How does a nanobody grip a surface where greasy and charged groups lie side by side? This site, on a GFA family protein from Alphaproteobacteria, mixes aromatic rings, leucines and cysteines with acids and arginines, so a binder must cover the nonpolar patches without stranding a charge. All structures and effects here come from a prediction model, and real binding may differ.

Target: MQILTGGCACGALRYQVRAAVIDAGYCHCLLCQRTTGAPVLAWASIPIEGVAYVAGTPSVYRSSAWGERRFCGTCGAQIDYRDREAPTSVSINIATLDEPGAIPPARHIFTAHRLPWFEVADDLPRHDAGA

Starting nanobody: QVQLQESGGGLVQAGGSLRLSCAASGSDIENRYNGWYRQAPGKQRELLASIALLGILNYADSVKDRFTISRDNAKNTVYLQINSLKPEDTAVYYCNSAPEDSPSSERDYWGQGTQVTVSS

In silico complex, binder last:
Amino acid sequence: MQILTGGCACGALRYQVRAAVIDAGYCHCLLCQRTTGAPVLAWASIPIEGVAYVAGTPSVYRSSAWGERRFCGTCGAQIDYRDREAPTSVSINIATLDEPGAIPPARHIFTAHRLPWFEVADDLPRHDAGA
Amino acid sequence: QVQLQESGGGLVQAGGSLRLSCAASGSDIENRYNGWYRQAPGKQRELLASIALLGILNYADSVKDRFTISRDNAKNTVYLQINSLKPEDTAVYYCNSAPEDSPSSERDYWGQGTQVTVSS
Repeated sequence: MQILTGGCACGALRYQVRAAVIDAGYCHCLLCQRTTGAPVLAWASIPIEGVAYVAGTPSVYRSSAWGERRFCGTCGAQIDYRDREAPTSVSINIATLDEPGAIPPARHIFTAHRLPWFEVADDLPRHDAGA
Repeated sequence: QVQLQESGGGLVQAGGSLRLSCAASGSDIENRYNGWYRQAPGKQRELLASIALLGILNYADSVKDRFTISRDNAKNTVYLQINSLKPEDTAVYYCNSAPEDSPSSERDYWGQGTQVTVSS
């Protein structure tokens, strides 16, 4: 099993991934747009036991009663999402991996609210809301 | 436990209107994705309209001139006003609620559906 590595833009946060990716996708939802300022967020779900921060302690934004998004308090890089009420997996933002090309997304979620000027040219499954 | 209950369907003559309601219990609908869908026999379920974070709306092109989605957070209810009905609008209409703060479908809820039948 290969170990993947990643972190924030400034180096204060570093993490390792030591488990297989369960799922990967593009999220077009409004919350992802607003928290990142980007038209889409690419994520990879990994078993929660398979992700560890090896440098630094992330800051936390509690985005709902159950959801939390972890980020670098120094540079603002958004690293992951987890569900505090059902903590079986964590979703790593793929672009924060050192080799993000290794994990291609497999589907699009929340496409009902994608920005009309932004379209990814592929044949992947599209879901209006969550998958 | 979250439950969604559709109502307001029925038999209506072509050209008529109906107001569909989707009442939620067990979770607030504010700042969630709420969608109205329909499914005719032998067809795939299709998205008609949705309302999401901050009340931002989306409509399928096929219905945007005739259908209106709205949300009343105080009543925890999502509405679909369906006007100028045609026989081809005959279908079971479903509401859906999904949190945008969840990449999985674990908190995606669907109602049981309400039948709309449009006669000529």

Numbering runs sequentially along each chain, not by an antibody scheme. Substitutions are always in the binder, and each mutant is built on and compared with the best design so far.

Q: What does Tyr33 to Phe do in CDR1, where the ring rests against target Phe110, Ala112, His113 and Ala129?

A: Predicted affinity holds about level, and the starting design stays. Phe keeps the same partners, suggesting that the hydroxyl contributes little.

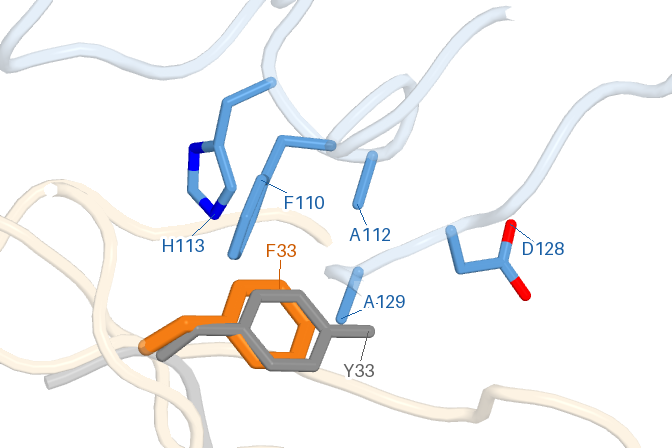
Tyr33 to Phe near target Phe110 and His113, with the old side chain gray, the new one orange and target residues blue, as in all close-ups. Throughout, dashed lines are the polar contacts of just the one model drawn; the text follows the consensus of the predictions, so the two can differ.

Q: In CDR3, Ala98 lies against target Phe110. What follows from Ala98 to Arg?

A: This is predicted to destabilize the complex greatly. No reliable binding arrangement emerges; a long, charged side chain may not fit where a methyl group sat.

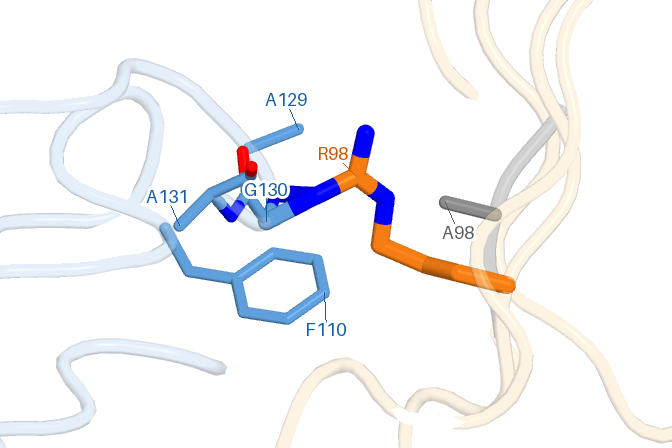
Ala98 to Arg near target Phe110 and Ala129.

Q: What about Asn58 to His with Asp108 to Lys? Asn58, in CDR2, hydrogen-bonds to the backbone of target Ala112, while Asp108, in CDR3, grazes target Gly130 and Ala131.

A: Predicted affinity falls. Lys108 bonds to the target's Gly130 backbone, but His58 only brushes target Ala112, and binder Ser50 loses its bond to target His113. The losses may outweigh the gain, though either substitution could be responsible.

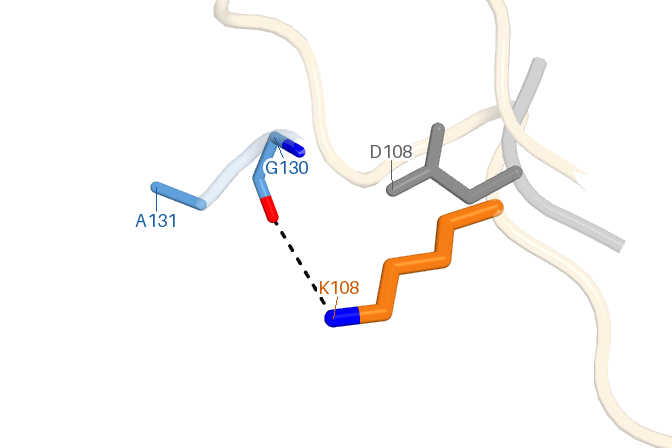
Asp108 to Lys beside target Gly130 and Ala131.

Q: In CDR3, Glu100 touches target Cys29 and Phe110, and Pro103 touches target Trp43 and Tyr81. How does Glu100 to Pro with Pro103 to Phe fare?

A: Predicted affinity falls steeply, and the model cannot place the binder with confidence. Moving a proline may reshape the loop, but this mutant cannot separate the substitutions.

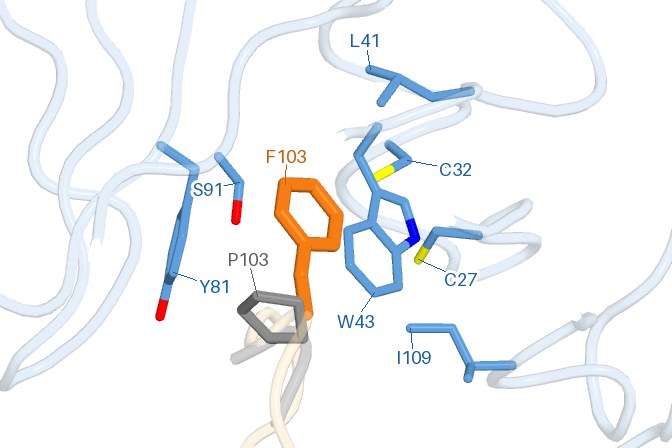
Pro103 to Phe near target Trp43 and Tyr81.

Q: Ser50, in CDR2, hydrogen-bonds to target His113, and Asp108 skims target Gly130 and Ala131. What comes of Ser50 to Thr with Asp108 to Glu?

A: Predicted stability hardly moves, and neither is kept. Thr50 preserves the bond and Glu108 stays peripheral, as suits substitutions that conserve hydroxyl and charge.

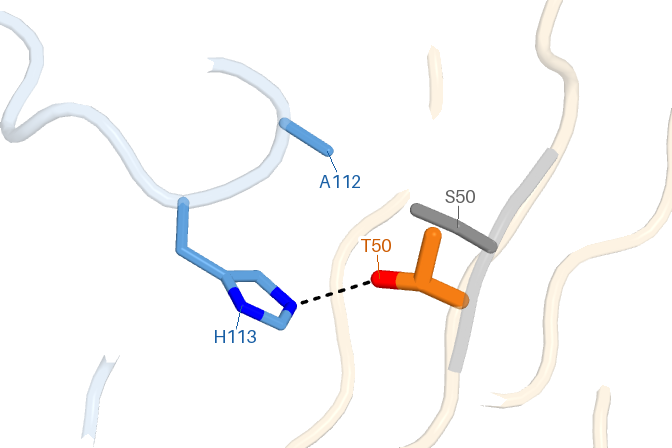
Ser50 to Thr beside target Ala112 and His113.

Q: What about Glu106 to Tyr with Arg107 to Met in CDR3? Glu106 has no lasting partner, while Arg107 leans on target Trp66 and forms salt bridges with target Asp83 and Glu85.

A: The pair is predicted to destabilize the complex. Neither new residue holds a contact, and the lost charge pairing is a plausible cause.

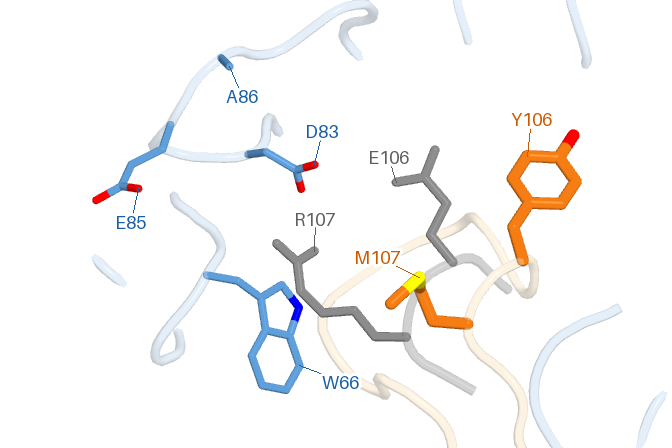
Glu106 to Tyr and Arg107 to Met near target Trp66, Asp83 and Glu85.

Q: What does Pro103 to Phe do alone, at the position touching target Trp43 and Tyr81?

A: Predicted affinity rises, making this the best design so far. The ring keeps both partners and also reaches target Cys27, Cys32, Leu41 and Ser91, apparently filling a largely nonpolar pocket. The earlier double mutant therefore probably suffered from Pro100.

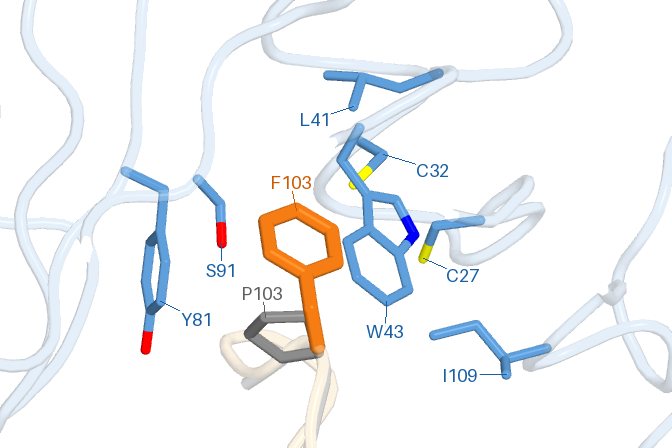
Pro103 to Phe among target Cys27, Cys32, Leu41, Trp43 and Tyr81.

Q: Tyr33 meets the target's Phe110 and His113 patch, while Ser104, in CDR3, has no regular partner. What of Tyr33 to Phe with Ser104 to Phe?

A: Predicted affinity drops. Phe33 keeps its contacts, Phe104 merely grazes target Ser45, and binder Phe103 loses target Leu41. Since Phe33 was neutral earlier, the likelier cause is Phe104 disturbing its neighbour.

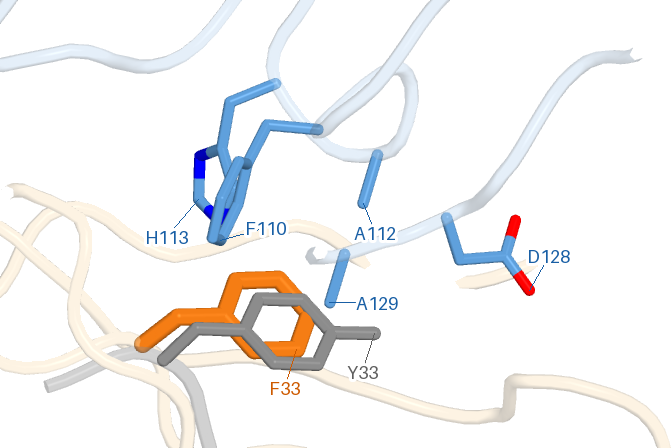
Tyr33 to Phe near target Phe110, Ala112 and His113.

Q: Asn58 bonds to the target's Ala112 backbone, and Phe103 occupies the pocket by target Trp43. What happens with Asn58 to Val and Phe103 to Pro?

A: A large destabilization is predicted. Val58 touches target His113 but cannot make the side-chain hydrogen bond, and Pro103 retains only target Trp43 and Tyr81. Giving up the pocket probably explains part of the fall, and Val58 may add to it.

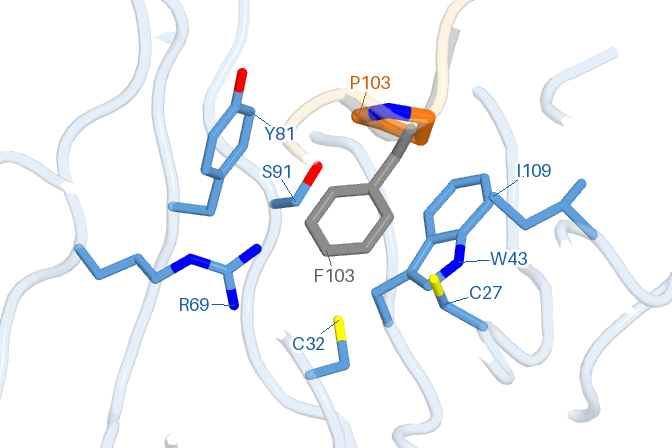
Phe103 to Pro near target Cys27, Cys32, Trp43 and Tyr81.

Q: What about Asn96 to Ser with Asp101 to Ala in CDR3? Asn96 brushes target Ala129. Asp101 pairs with target Arg69, hydrogen-bonds to target Ser63 and Ser64, and bonds through its backbone to target Trp66 and Tyr81.

A: Predicted affinity plunges. Ser96 has no stable contact, and Ala101 is left with only target Leu31. Dismantling the carboxylate's polar network is the likeliest cause, although Ala101 is not tested alone.

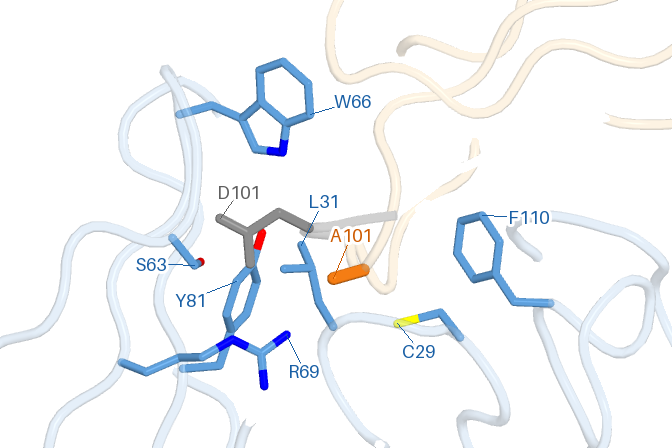
Asp101 to Ala near target Leu31, Ser63, Arg69 and Tyr81.

Q: How does Tyr33 to Val fare against target Phe110, Ala112, His113 and Ala129, the ring's partners?

A: It is predicted to destabilize the complex. Val still meets target Phe110 and His113 but misses both alanines, so this patch seems to need a ring's reach.

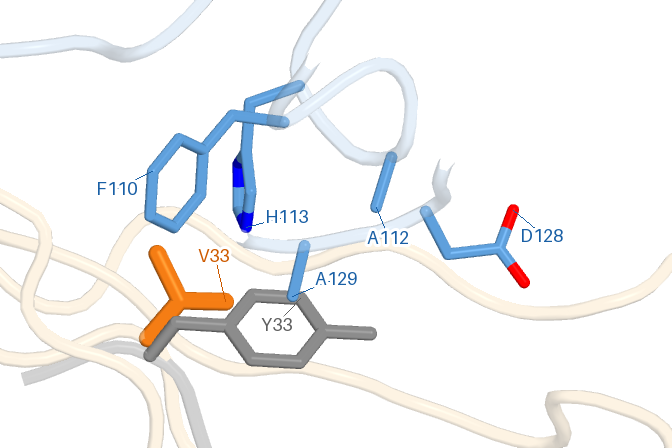
Tyr33 to Val near target Phe110, Ala112, His113 and Ala129.

Q: With Tyr33 on that same patch and Leu54, in CDR2, just reaching target Arg34, what does Tyr33 to Phe with Leu54 to Tyr do?

A: The pair is predicted to stabilize the complex, and both are carried forward. Phe33 keeps the old contacts, while Tyr54 lies against target Leu30 and Arg34. Aromatic faces suit both leucine and arginine, and Phe33 alone was neutral earlier, so Tyr54 probably supplies the gain.

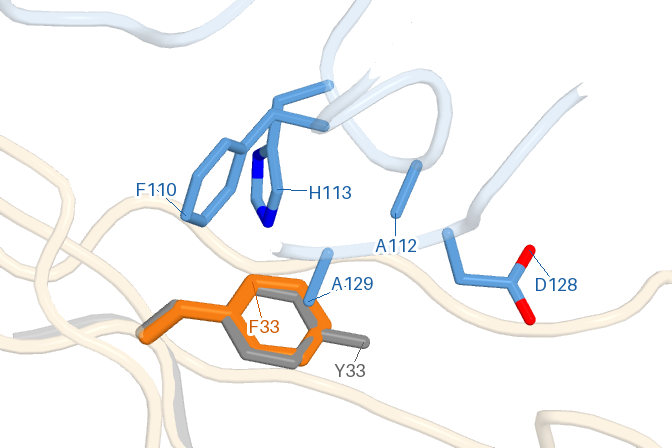
Tyr33 to Phe beside target Phe110, His113 and Ala129.

Q: In CDR2, Leu53 contacts target Leu30 and Leu31, and Leu57 skims target His113. What follows from Leu53 to Val with Leu57 to Asp?

A: Predicted affinity is essentially unchanged, and neither is adopted. Val53 keeps only target Leu30, and Asp57 remains marginal, suggesting some tolerance at this edge.

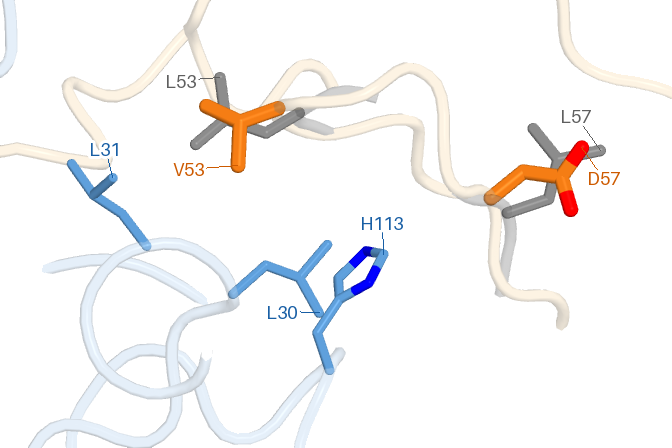
Leu53 to Val and Leu57 to Asp near target Leu30, Leu31 and His113.

Q: What about Leu57 to Phe with Glu100 to Gln, where Leu57 grazes target His113 and Glu100 meets target Cys29 and Phe110?

A: Predicted affinity declines. Phe57 gains nothing, Gln100 loses target Cys29, and binder Leu53 and Ile56 each lose a contact. Either the added bulk or the missing charge could be responsible.

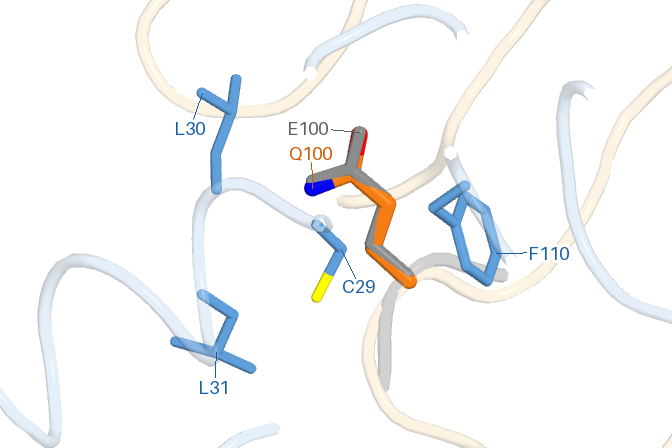
Glu100 to Gln near target Cys29 and Phe110.

Q: Tyr54 covers target Leu30 and Arg34, and Arg107 engages target Trp66, Asp83 and Glu85. What comes of Tyr54 to Phe with Arg107 to Tyr?

A: The predicted complex is less stable. Phe54 keeps both partners, whereas Tyr107 holds none, which points toward position 107.

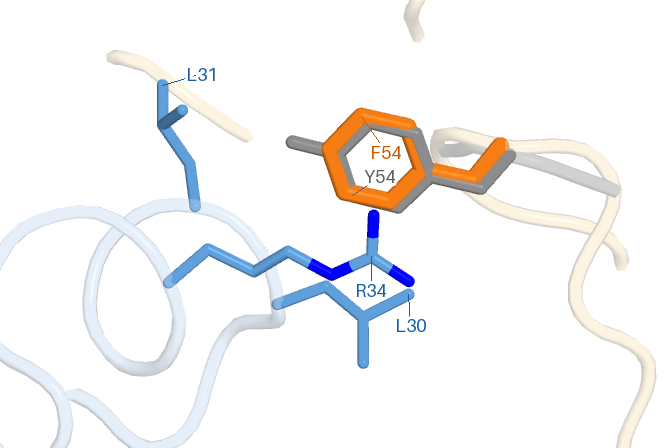
Tyr54 to Phe beside target Leu30, Leu31 and Arg34.

Q: And Arg107 to Tyr alone, at the position facing target Trp66, Asp83 and Glu85?

A: Predicted affinity again falls. Tyr107 makes only glancing contact with target Asp83. As with Met, a neutral side chain apparently cannot replace a positive charge beside these acids.

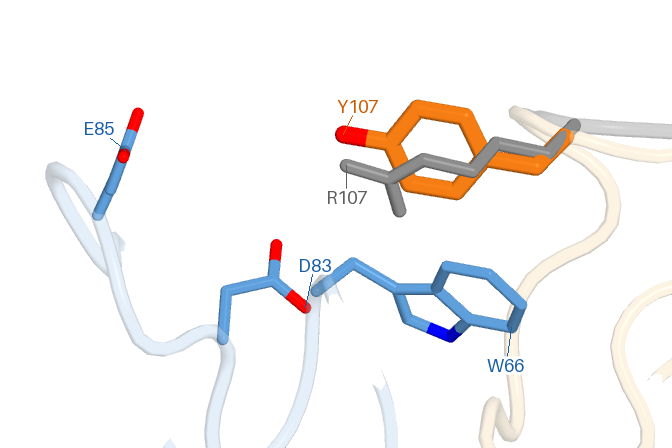
Arg107 to Tyr near target Trp66, Asp83 and Glu85.

Q: Ile56, in CDR2, touches target Leu30 and His113, while Ser102, in CDR3, brushes target Tyr81, Ile109 and Phe110. What does Ile56 to Val with Ser102 to Gly do?

A: Predicted affinity rises, and this becomes the best design so far. Val56 keeps both partners, and Gly102 lightly touches target Arg69, Tyr81 and Ile109. The contacts do not explain the gain or assign it, though glycine might ease the turn between binder Asp101 and Phe103.

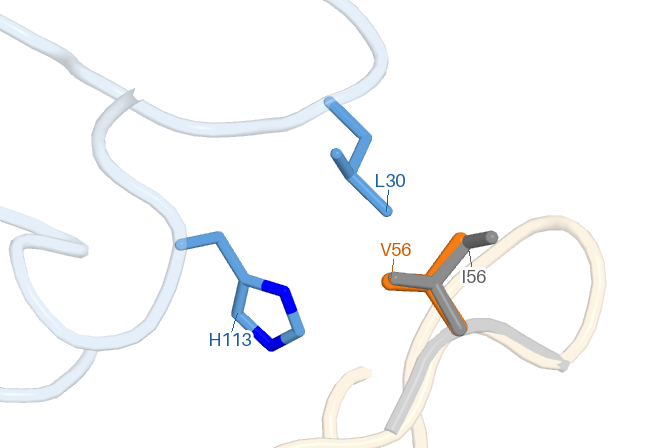
Ile56 to Val beside target Leu30 and His113.

Q: Gly102 sits loosely by target Arg69, Tyr81 and Ile109. What about Gly102 to Trp?

A: It is predicted to destabilize the complex severely. Trp reaches target Trp43, Ile109, Gly130 and Ala131, but binder Ala98 and Pro99 lose target Phe110 and Trp66, respectively. Its bulk probably displaces the loop, and new hydrogen bonds further along do not compensate.

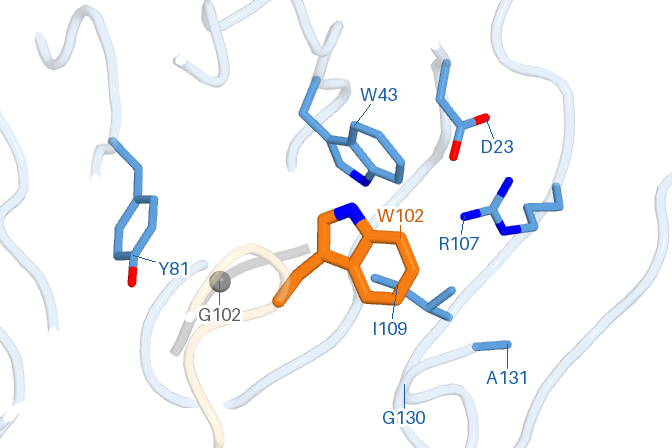
Gly102 to Trp near target Trp43, Ile109, Gly130 and Ala131.

The best design overall carries Tyr33 to Phe, Leu54 to Tyr, Ile56 to Val, Ser102 to Gly and Pro103 to Phe. Its interface is confidently modelled, and its predicted affinity is far above the start's.

Final nanobody: QVQLQESGGGLVQAGGSLRLSCAASGSDIENRFNGWYRQAPGKQRELLASIALYGVLNYADSVKDRFTISRDNAKNTVYLQINSLKPEDTAVYYCNSAPEDGFSSERDYWGQGTQVTVSS

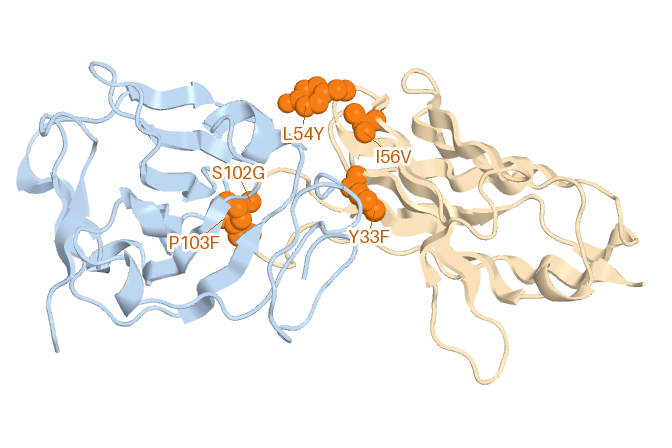
The final complex, with the target pale blue, the binder pale orange and side chains that differ from the start as orange spheres.

The predictions favor a CDR3 that combines charge pairing with a buried ring: Asp101 against target Arg69, Ser63 and Ser64, Arg107 against target Asp83 and Glu85, and Phe103 in the pocket by target Trp43. They also favor aromatic residues at binder position 33, over target Phe110 and His113, and probably at 54, over target Leu30 and Arg34, with Val56 sufficient nearby. They argue for keeping binder positions 98 and 102 small and, less certainly, for retaining Asn58 and Glu100. Avoid neutralizing binder Asp101 or Arg107 or shrinking the rings at 33 and 103, and be wary of proline at 100 and bulk at 104.